What is the most distinctive feature of this target's surface? It is a histidine on a helix, in the HPt domain-containing protein from Pichia kudriavzevii. HPt domains are known for passing phosphoryl groups through such a histidine.

Target sequence: MSVTQETLENSKLINWTIFQEILLMDEDEEGFAFSLIETFVEQAKDTFTKIEELLGDNNGDTEDNLRQLSQLGHYLKGSAAALGLQMVQNECERIQNYGKKESVAYEDDPLVANANTPQDWLRCCSSAFQQAKIYFEESRQLLSGYFRAPL

Starting binder sequence: MGAYRRLKRFLRRNRRGSRYVAIIEILLDEIYEYLKDKFDDDDDDDDDDEVEDVIDEIFEFIYDKLVELFERGDPRQAVLVVFQIYQKLN

Backbone model:
Amino acid sequence: MSVTQETLENSKLINWTIFQEILLMDEDEEGFAFSLIETFVEQAKDTFTKIEELLGDNNGDTEDNLRQLSQLGHYLKGSAAALGLQMVQNECERIQNYGKKESVAYEDDPLVANANTPQDWLRCCSSAFQQAKIYFEESRQLLSGYFRAPL
Amino acid sequence: MGAYRRLKRFLRRNRRGSRYVAIIEILLDEIYEYLKDKFDDDDDDDDDDEVEDVIDEIFEFIYDKLVELFERGDPRQAVLVVFQIYQKLN
């Protein structure tokens, strides 16, 4: 699929206002934008592995696992925000907030509206994480197409 | 006034259309919020003054680096430095 600037401008995956500024930095040195995104992709894959382990830790301390999930969600949220990957950012923010058992901005989701126990919050984190992985993969493929290079 | 606020003020003074300042501010805000959130979860050292002192030391380091890079006319490197610092917080 051919990915052009117009494709990025129209994609919900991309905050074009922020991402455009990243692309403009390449006027100073070719390949700068791509290298930032490569760094993010590597960082995200490593962090996803840690999130998978926490979500699969059936014998662990659920409260401590929620706390760590919140920290990892927050970590990826910041990286995604800086690059204008807004759907990834939004889902990582959900993970951050669900790990803190916060629901106010998300009460339209029945899973969240009914969350009460620590296990309920783990399910909320798991749901947001699956969505984050989908948006991450879609974003990675979109940008790989745009840059015509593997991310 | 802590180093974080001093750094934000410095960046505002350097905003003459610099795209780099916008990205750096996003990263710095996220670093600050991440550190506050991380240290609030370490209950044994949950004194606001102790947490703020640690965060302030980190931001003094960042401030010195960014001022140096901006004075050399290398704001692109400033973006890389801040991004790499954020990566190391995990």

Where does the starting binder sit? The histidine is the target's H74. The binder's Y34 packs against it and its neighbors Q71 and Y75, while the side chain of the binder's Y86 hydrogen-bonds to the backbone of H74 and Y75. Around them the target offers a greasy patch (I22, M25, F32, L36, A82, L83) and an acidic edge (E21, D28, E29). The binder covers this with two helices, 2 and 4.

How is any of this known? Structures and binding effects alike are computed by a structure prediction model; none has been measured in a laboratory.

## E33K

E33 lies in the binder's helix 2 and only grazes the target's H74. The mutation swaps its negative charge for a positive one. Compared with the best design so far, here the starting design, does the E33K version improve binding to the target?

Prediction: No, binding declines. The model no longer settles on a dependable placement for K33 against the target. The old contact is so slight that it doesn't explain the loss. The starting design stays the best so far.

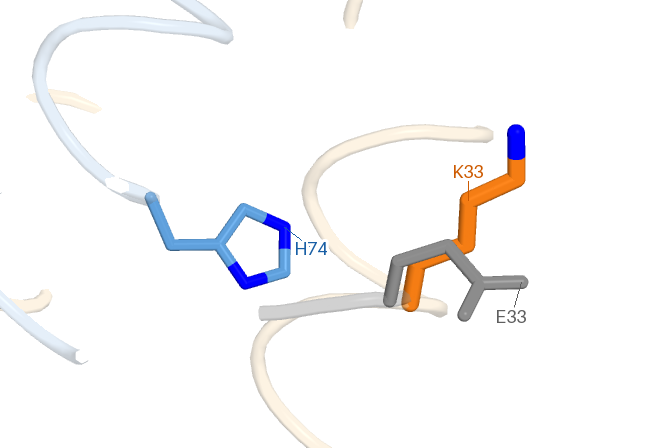
Close-up of E33K near the target's H74, with the old side chain gray, the new one orange and the target's residue blue. Throughout, dashed lines are the polar contacts of just the one model drawn; the text goes by what most predictions agree on, which may be fewer bonds.

## I26K, R76Q and L at 87

Three mutations come together: I26K in helix 2, and R76Q and Q87L in helix 4. I26 packs on the target's I18, A81 and A82. R76 packs on E29 and F32 and forms a salt bridge with E29. Q87 packs on Q43, and its backbone hydrogen-bonds to Y75. Does the combination raise binding?

Prediction: It does, and all three mutations carry forward. K26 keeps only A81. Q76 gives up the salt bridge, but its side chain hydrogen-bonds to the backbone of M25 and it packs on D28, E29 and F32. L87 touches T39, Q43 and Y75 and keeps its backbone bond. Elsewhere, the binder's D37 gains a hydrogen bond to H74, while F83 loses T39. The broader contacts of Q76 and L87 may help, but the trial can't divide the credit.

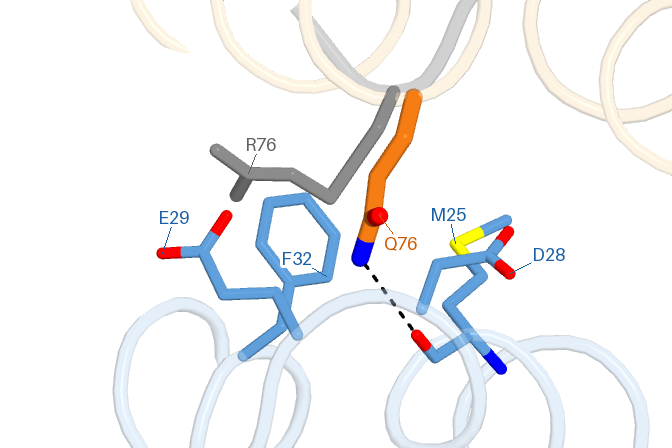
Close-up of R76Q with the target's M25, D28, E29 and F32.

## I23V, E30R and N90H

In helix 2, I23 packs on the target's I22 and M25, and E30 packs on G78. At the binder's end, N90 packs on Y75. Is the variant with I23V, E30R and N90H harmful or helpful?

Prediction: Harmful, apparently, and by a wide margin. None of the three new side chains has a reliable position at the interface. Valine is smaller than isoleucine and may fill the greasy patch less well, but the three effects can't be separated. The best design so far is unchanged.

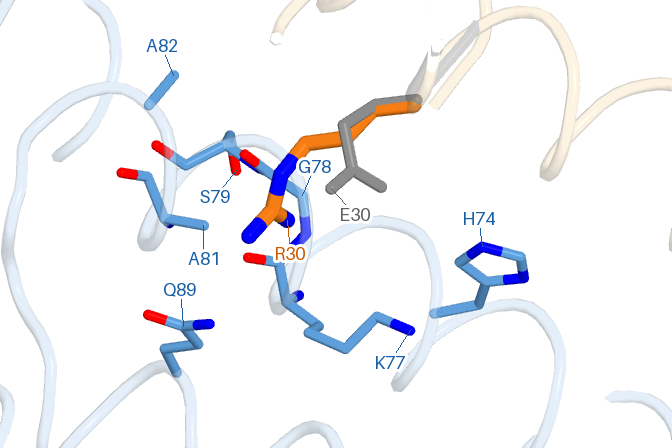
Close-up of E30R, laid onto the earlier design's pose, with target residues including K77, G78 and A82.

## E33P, D42E and F83H

E33 again only grazes the target's H74. D42, in a loop, forms a salt bridge with R67. F83, in helix 4, packs on L36 and L83. Is the variant carrying E33P, D42E and F83H a weaker or stronger partner for the target?

Prediction: Weaker, it appears, and far weaker. The model finds no trustworthy arrangement for the changed residues. Histidine is more polar than phenylalanine and probably suits the two leucines less well, though the other mutations may share the blame. Nothing carries forward.

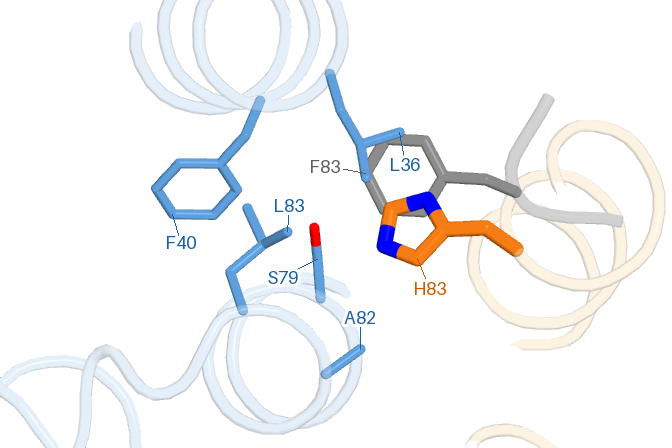
Close-up of F83H with target residues including L36, F40 and L83.

## Q76T, Q77A and Y86M

All three positions are in helix 4. The side chain of Q76 hydrogen-bonds to the backbone of the target's M25, and it packs on D28, E29 and F32. Q77 has no steady contact. The side chain of Y86 hydrogen-bonds to the backbone of Y75, and it packs on Y75, G78 and S79. Hypothetically, would Q76T, Q77A and Y86M together make this binder better or worse at binding?

Prediction: Worse. The new residues have no well-defined contacts in the model. Threonine is shorter than glutamine and may not reach what Q76 reached, but no single mutation can be held responsible. The best design so far stands.

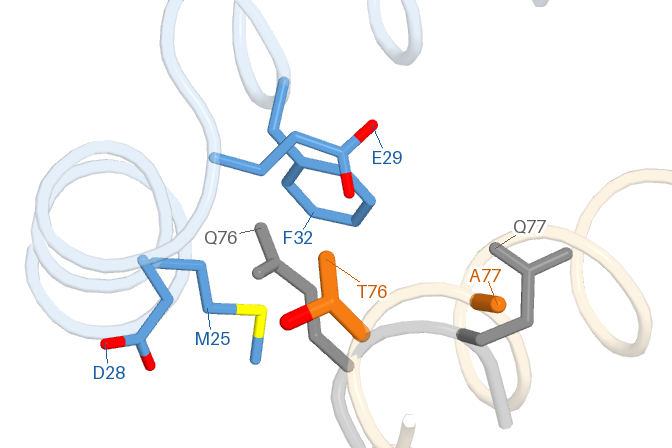
Close-up of Q76T and Q77A with the target's M25, D28, E29 and F32.

## V67S

V67 is in the binder's helix 3 and has no steady contact with the target. The mutation makes it smaller and more polar. Compared with the best design so far, does V67S improve binding?

Prediction: No, binding is on a par. S67 has no steady contact either, which probably explains why the change matters so little. It isn't carried forward.

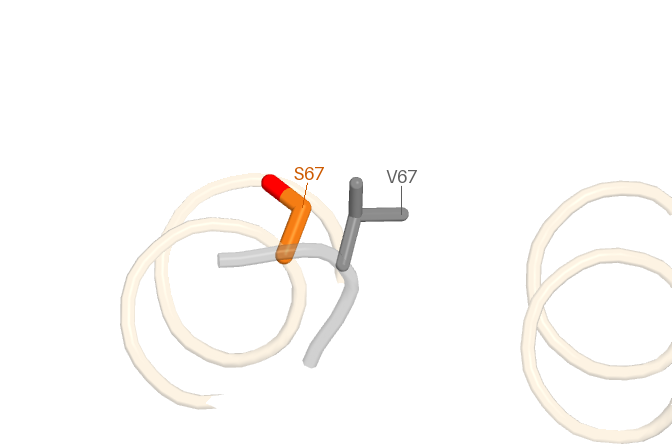
Close-up of V67S, with no target residue close enough to be drawn.

## Y86K

Here Y86 changes alone. Its side chain hydrogen-bonds to the backbone of the target's Y75, and it packs on Y75, G78 and S79. Does replacing it with lysine raise binding?

Prediction: It doesn't; it lowers it greatly. K86 has no dependable place at the interface. A positive charge is probably a poor substitute for an aromatic ring in this spot. The best design so far keeps Y86.

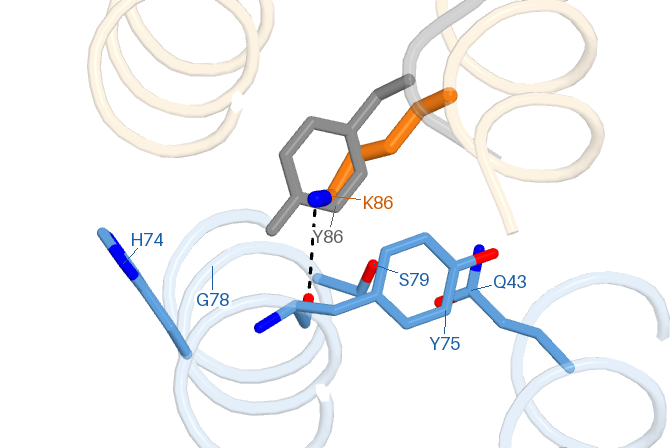
Close-up of Y86K with the target's Q43, H74, Y75, G78 and S79.

## Q77E

Q77, in helix 4, has no steady contact with the target. The mutation adds a negative charge there. Is Q77E harmful or helpful?

Prediction: Neither, apparently. E77 also lacks a steady contact, which likely accounts for the flat result. Elsewhere, the side chain of the binder's R19 loses a hydrogen bond to the backbone of L24, with no visible effect on predicted binding. The best design so far is unchanged.

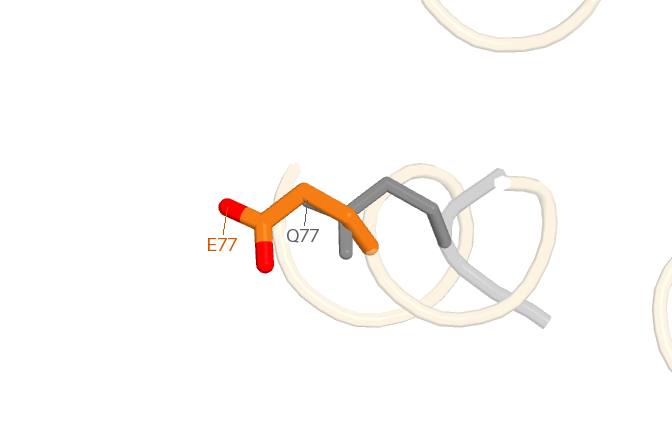
Close-up of Q77E, with no target residue close enough to be drawn.

## Y20N, L27Y and F83R

In helix 2, Y20 packs on the target's M25 and hydrogen-bonds to D28, while L27 packs on A82. In helix 4, F83 packs on L36 and L83. Is the variant with Y20N, L27Y and F83R a weaker or stronger partner?

Prediction: Weaker, it appears, by a large margin. The model can't place the three new side chains with any assurance. Arginine's charge is probably unwelcome beside two leucines, but Y20N and L27Y may also contribute. All three mutations are dropped.

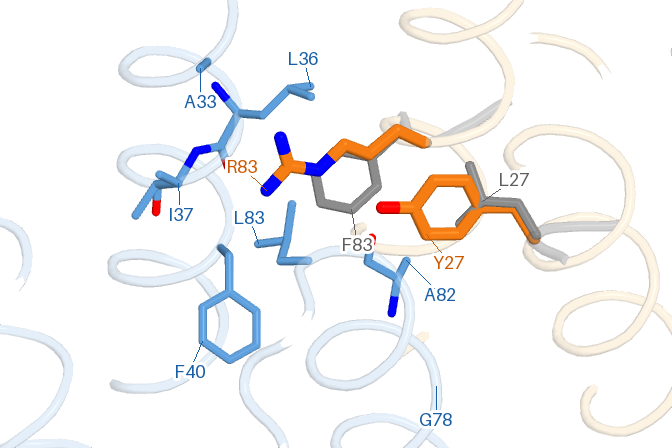
Close-up of F83R and L27Y, laid onto the earlier design's pose, with target residues including L36, A82 and L83.

## L80R

L80, in helix 4, packs on the target's F32, close to the acidic edge. The mutation trades a greasy side chain for a long, positively charged one. Hypothetically, would it make this binder better or worse at binding?

Prediction: Better. R80 still packs on F32 and adds a salt bridge with E29. The attraction between opposite charges is the likely reason. L80R joins the best design so far.

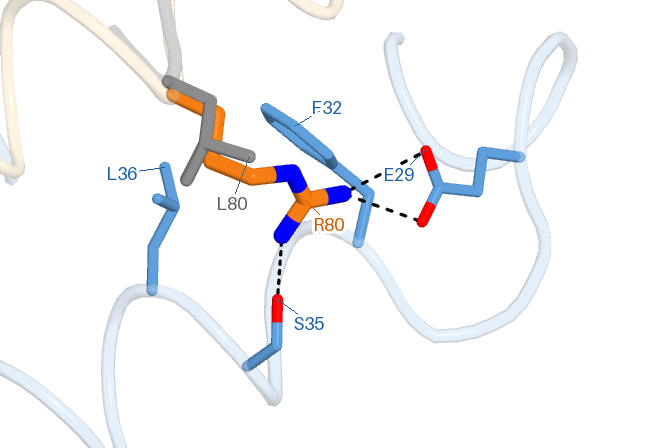
Close-up of L80R with the target's E29, F32, S35 and L36.

## I23V, E33D and F83E

I23 packs on the target's I22 and M25, E33 grazes H74, and F83 packs on L36 and L83. Compared with the best design so far, does the version with I23V, E33D and F83E improve binding?

Prediction: No, binding declines sharply. The altered residues have no settled contacts. A negative charge at 83 probably sits badly against the leucines, though the trial doesn't isolate it. The best design so far stays as it was.

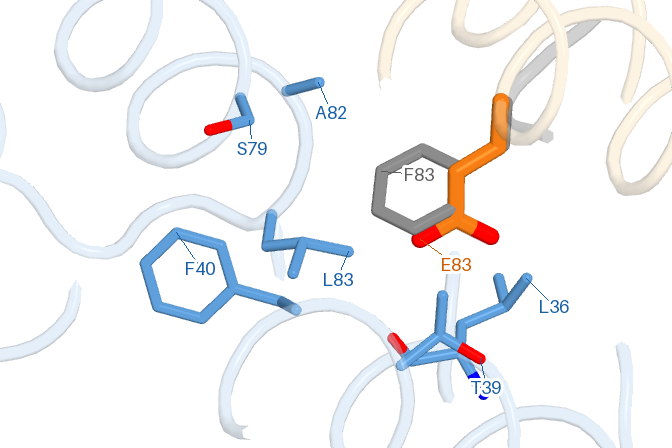
Close-up of F83E with target residues including L36, T39 and L83.

## I23F

I23 now changes alone, from a branched greasy side chain to a larger aromatic one. It packs on the target's I22 and M25. Does I23F raise binding?

Prediction: It does, and F23 carries forward. It keeps I22 and M25 and adds A82, so its larger greasy surface is the likely advantage. Nearby, the binder's R19 gains a salt bridge with E21 and packs on E21 and M25, but loses its salt bridge with E27 and its side chain's bond to the backbone of L24. V79 loses M25.

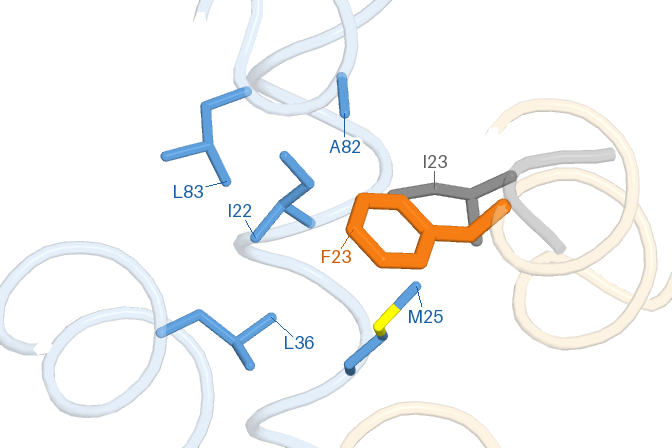
Close-up of I23F with the target's I22, M25, L36, A82 and L83.

## R19P, Y20F and Y86W

R19 packs on the target's E21, L24 and M25 and forms a salt bridge with E21. Y20 packs on M25, and its side chain hydrogen-bonds to D28 and to the backbone of M25. Y86 packs on Y75, G78 and S79, and its side chain bonds to the backbone of Y75. Is the variant with R19P, Y20F and Y86W harmful or helpful?

Prediction: Harmful, apparently. P19 keeps the packing but loses the salt bridge. F20 keeps M25 but loses both hydrogen bonds. W86 packs on Y75 and G78 and bonds to S79 instead of the Y75 backbone. Lost polar contacts are a likely cause, shared among the mutations. None is kept.

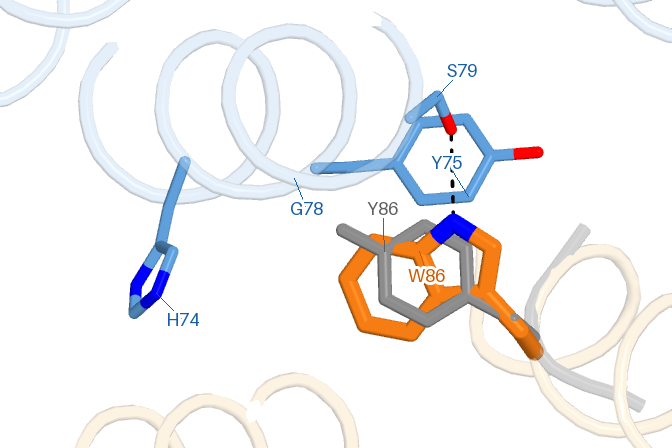
Close-up of Y86W with the target's H74, Y75, G78 and S79.

## S18N

S18 is in a loop just before helix 2 and has no steady contact with the target. Is the S18N variant a weaker or stronger partner?

Prediction: Apparently neither. N18 has no steady contact either, so a flat result is unsurprising. The binder's K26 stops packing on A82, without a noticeable predicted cost. The best design so far keeps S18.

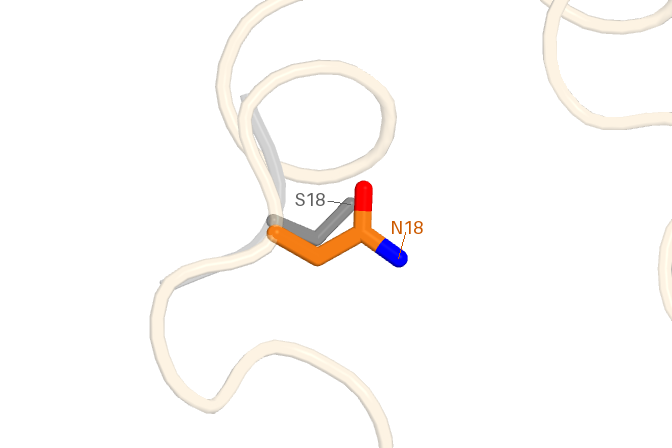
Close-up of S18N, with no target residue close enough to be drawn.

## V79I, R80E and L87Y

All three are in helix 4. V79 packs on the target's F32 and L36. R80 packs on F32 and forms a salt bridge with E29. L87 packs on T39 and Q43, and its backbone bonds to Y75. Hypothetically, would V79I, R80E and L87Y make this binder better or worse at binding?

Prediction: Worse. I79 adds M25, and Y87 adds Y75 and S79 while keeping the backbone bond. E80, however, places a negative charge near E29, and that repulsion may outweigh the added packing. The three aren't tested apart, and none carries forward.

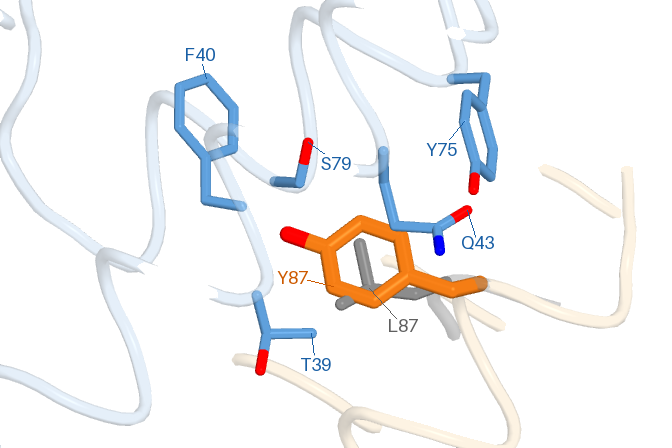
Close-up of L87Y with the target's T39, F40, Q43, Y75 and S79.

## A22R, Q84D and Y86M

A22, in helix 2, has no steady contact. Q84, in helix 4, grazes the target's T39. Y86 packs on Y75, G78 and S79, with its side chain bonded to the backbone of Y75. Compared with the best design so far, does the version with A22R, Q84D and Y86M improve binding?

Prediction: Yes, binding improves, and all three mutations carry forward. R22 forms a salt bridge with E21, a plausible source of the gain. D84 still only grazes T39, and M86 keeps just S79. The binder's R80 exchanges its salt bridge with E29 for hydrogen bonds to S35 and T39, and F83 regains T39. The credit can't be assigned to one mutation.

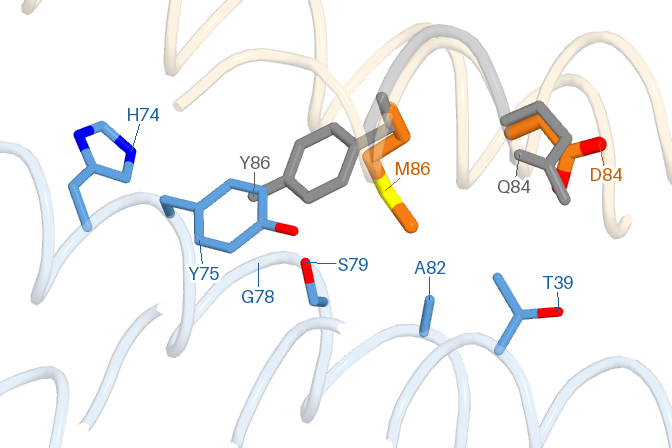
Close-up of Y86M and Q84D with target residues including T39, Y75 and S79.

## M86P

M86, in helix 4, packs on the target's S79. Does replacing it with proline raise binding?

Prediction: It doesn't; it lowers it. P86 packs on Y75 instead. F23 and V79 gain L36, and R80 recovers its salt bridge with E29 but loses T39. L87 loses both T39 and its backbone bond to Y75. Proline's ring restricts the backbone, which may disturb L87 next door. M86 stays.

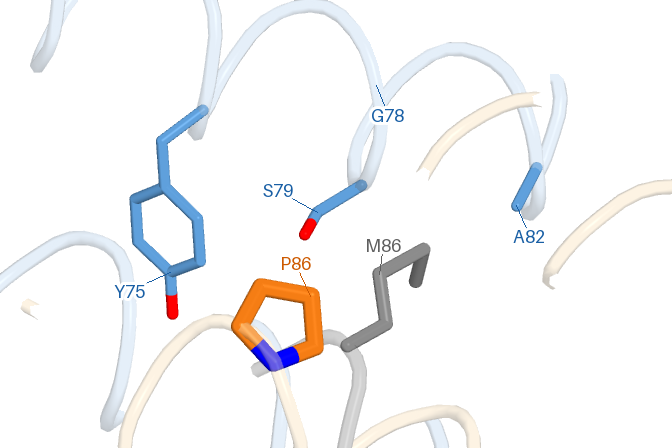
Close-up of M86P with the target's Y75, G78, S79 and A82.

## What this target wants

Which design finishes best? It is the one carrying A22R, I23F, I26K, R76Q, L80R, Q84D, Y86M and Q87L, predicted to bind far better than the start.

Final binder sequence: MGAYRRLKRFLRRNRRGSRYVRFIEKLLDEIYEYLKDKFDDDDDDDDDDEVEDVIDEIFEFIYDKLVELFERGDPQQAVRVVFDIMLKLN

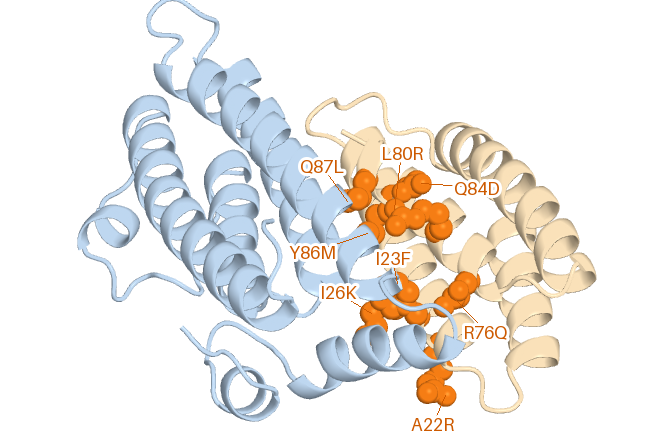
The whole final complex, with the target pale blue, the binder pale orange and the side chains that differ from the start shown as orange spheres.

What do the predictions favor against the greasy patch? They favor a large, nonpolar side chain at binder position 23, where phenylalanine alone helps; valine appears only in losing combinations. Position 83 seems to want its phenylalanine against L36, T39 and L83, since histidine, arginine and glutamate all appear in variants that fare far worse, though never alone. Leucine at 87 belongs to a winning combination.

What suits the acidic edge? Positive charge: R80 helps on its own, and R19 and R22 both pair with E21 in the final model. Glutamate at 80 is best avoided, though it was tried only in company. Q76 and Y20 add hydrogen bonds around M25 and D28, and variants that replace them lose ground, again alongside other changes.

What about the surroundings of H74? Y34 packs there, and D37 bonds to H74 and pairs with K100. Position 86 is delicate: lysine and proline each lower predicted binding alone, while methionine appears in one losing and one winning combination. E33 is best left alone, as lysine there is harmful by itself for reasons the contacts don't show.

Where is there freedom? At 18, 67 and 77, away from the target, the single mutations tested leave predicted binding about level.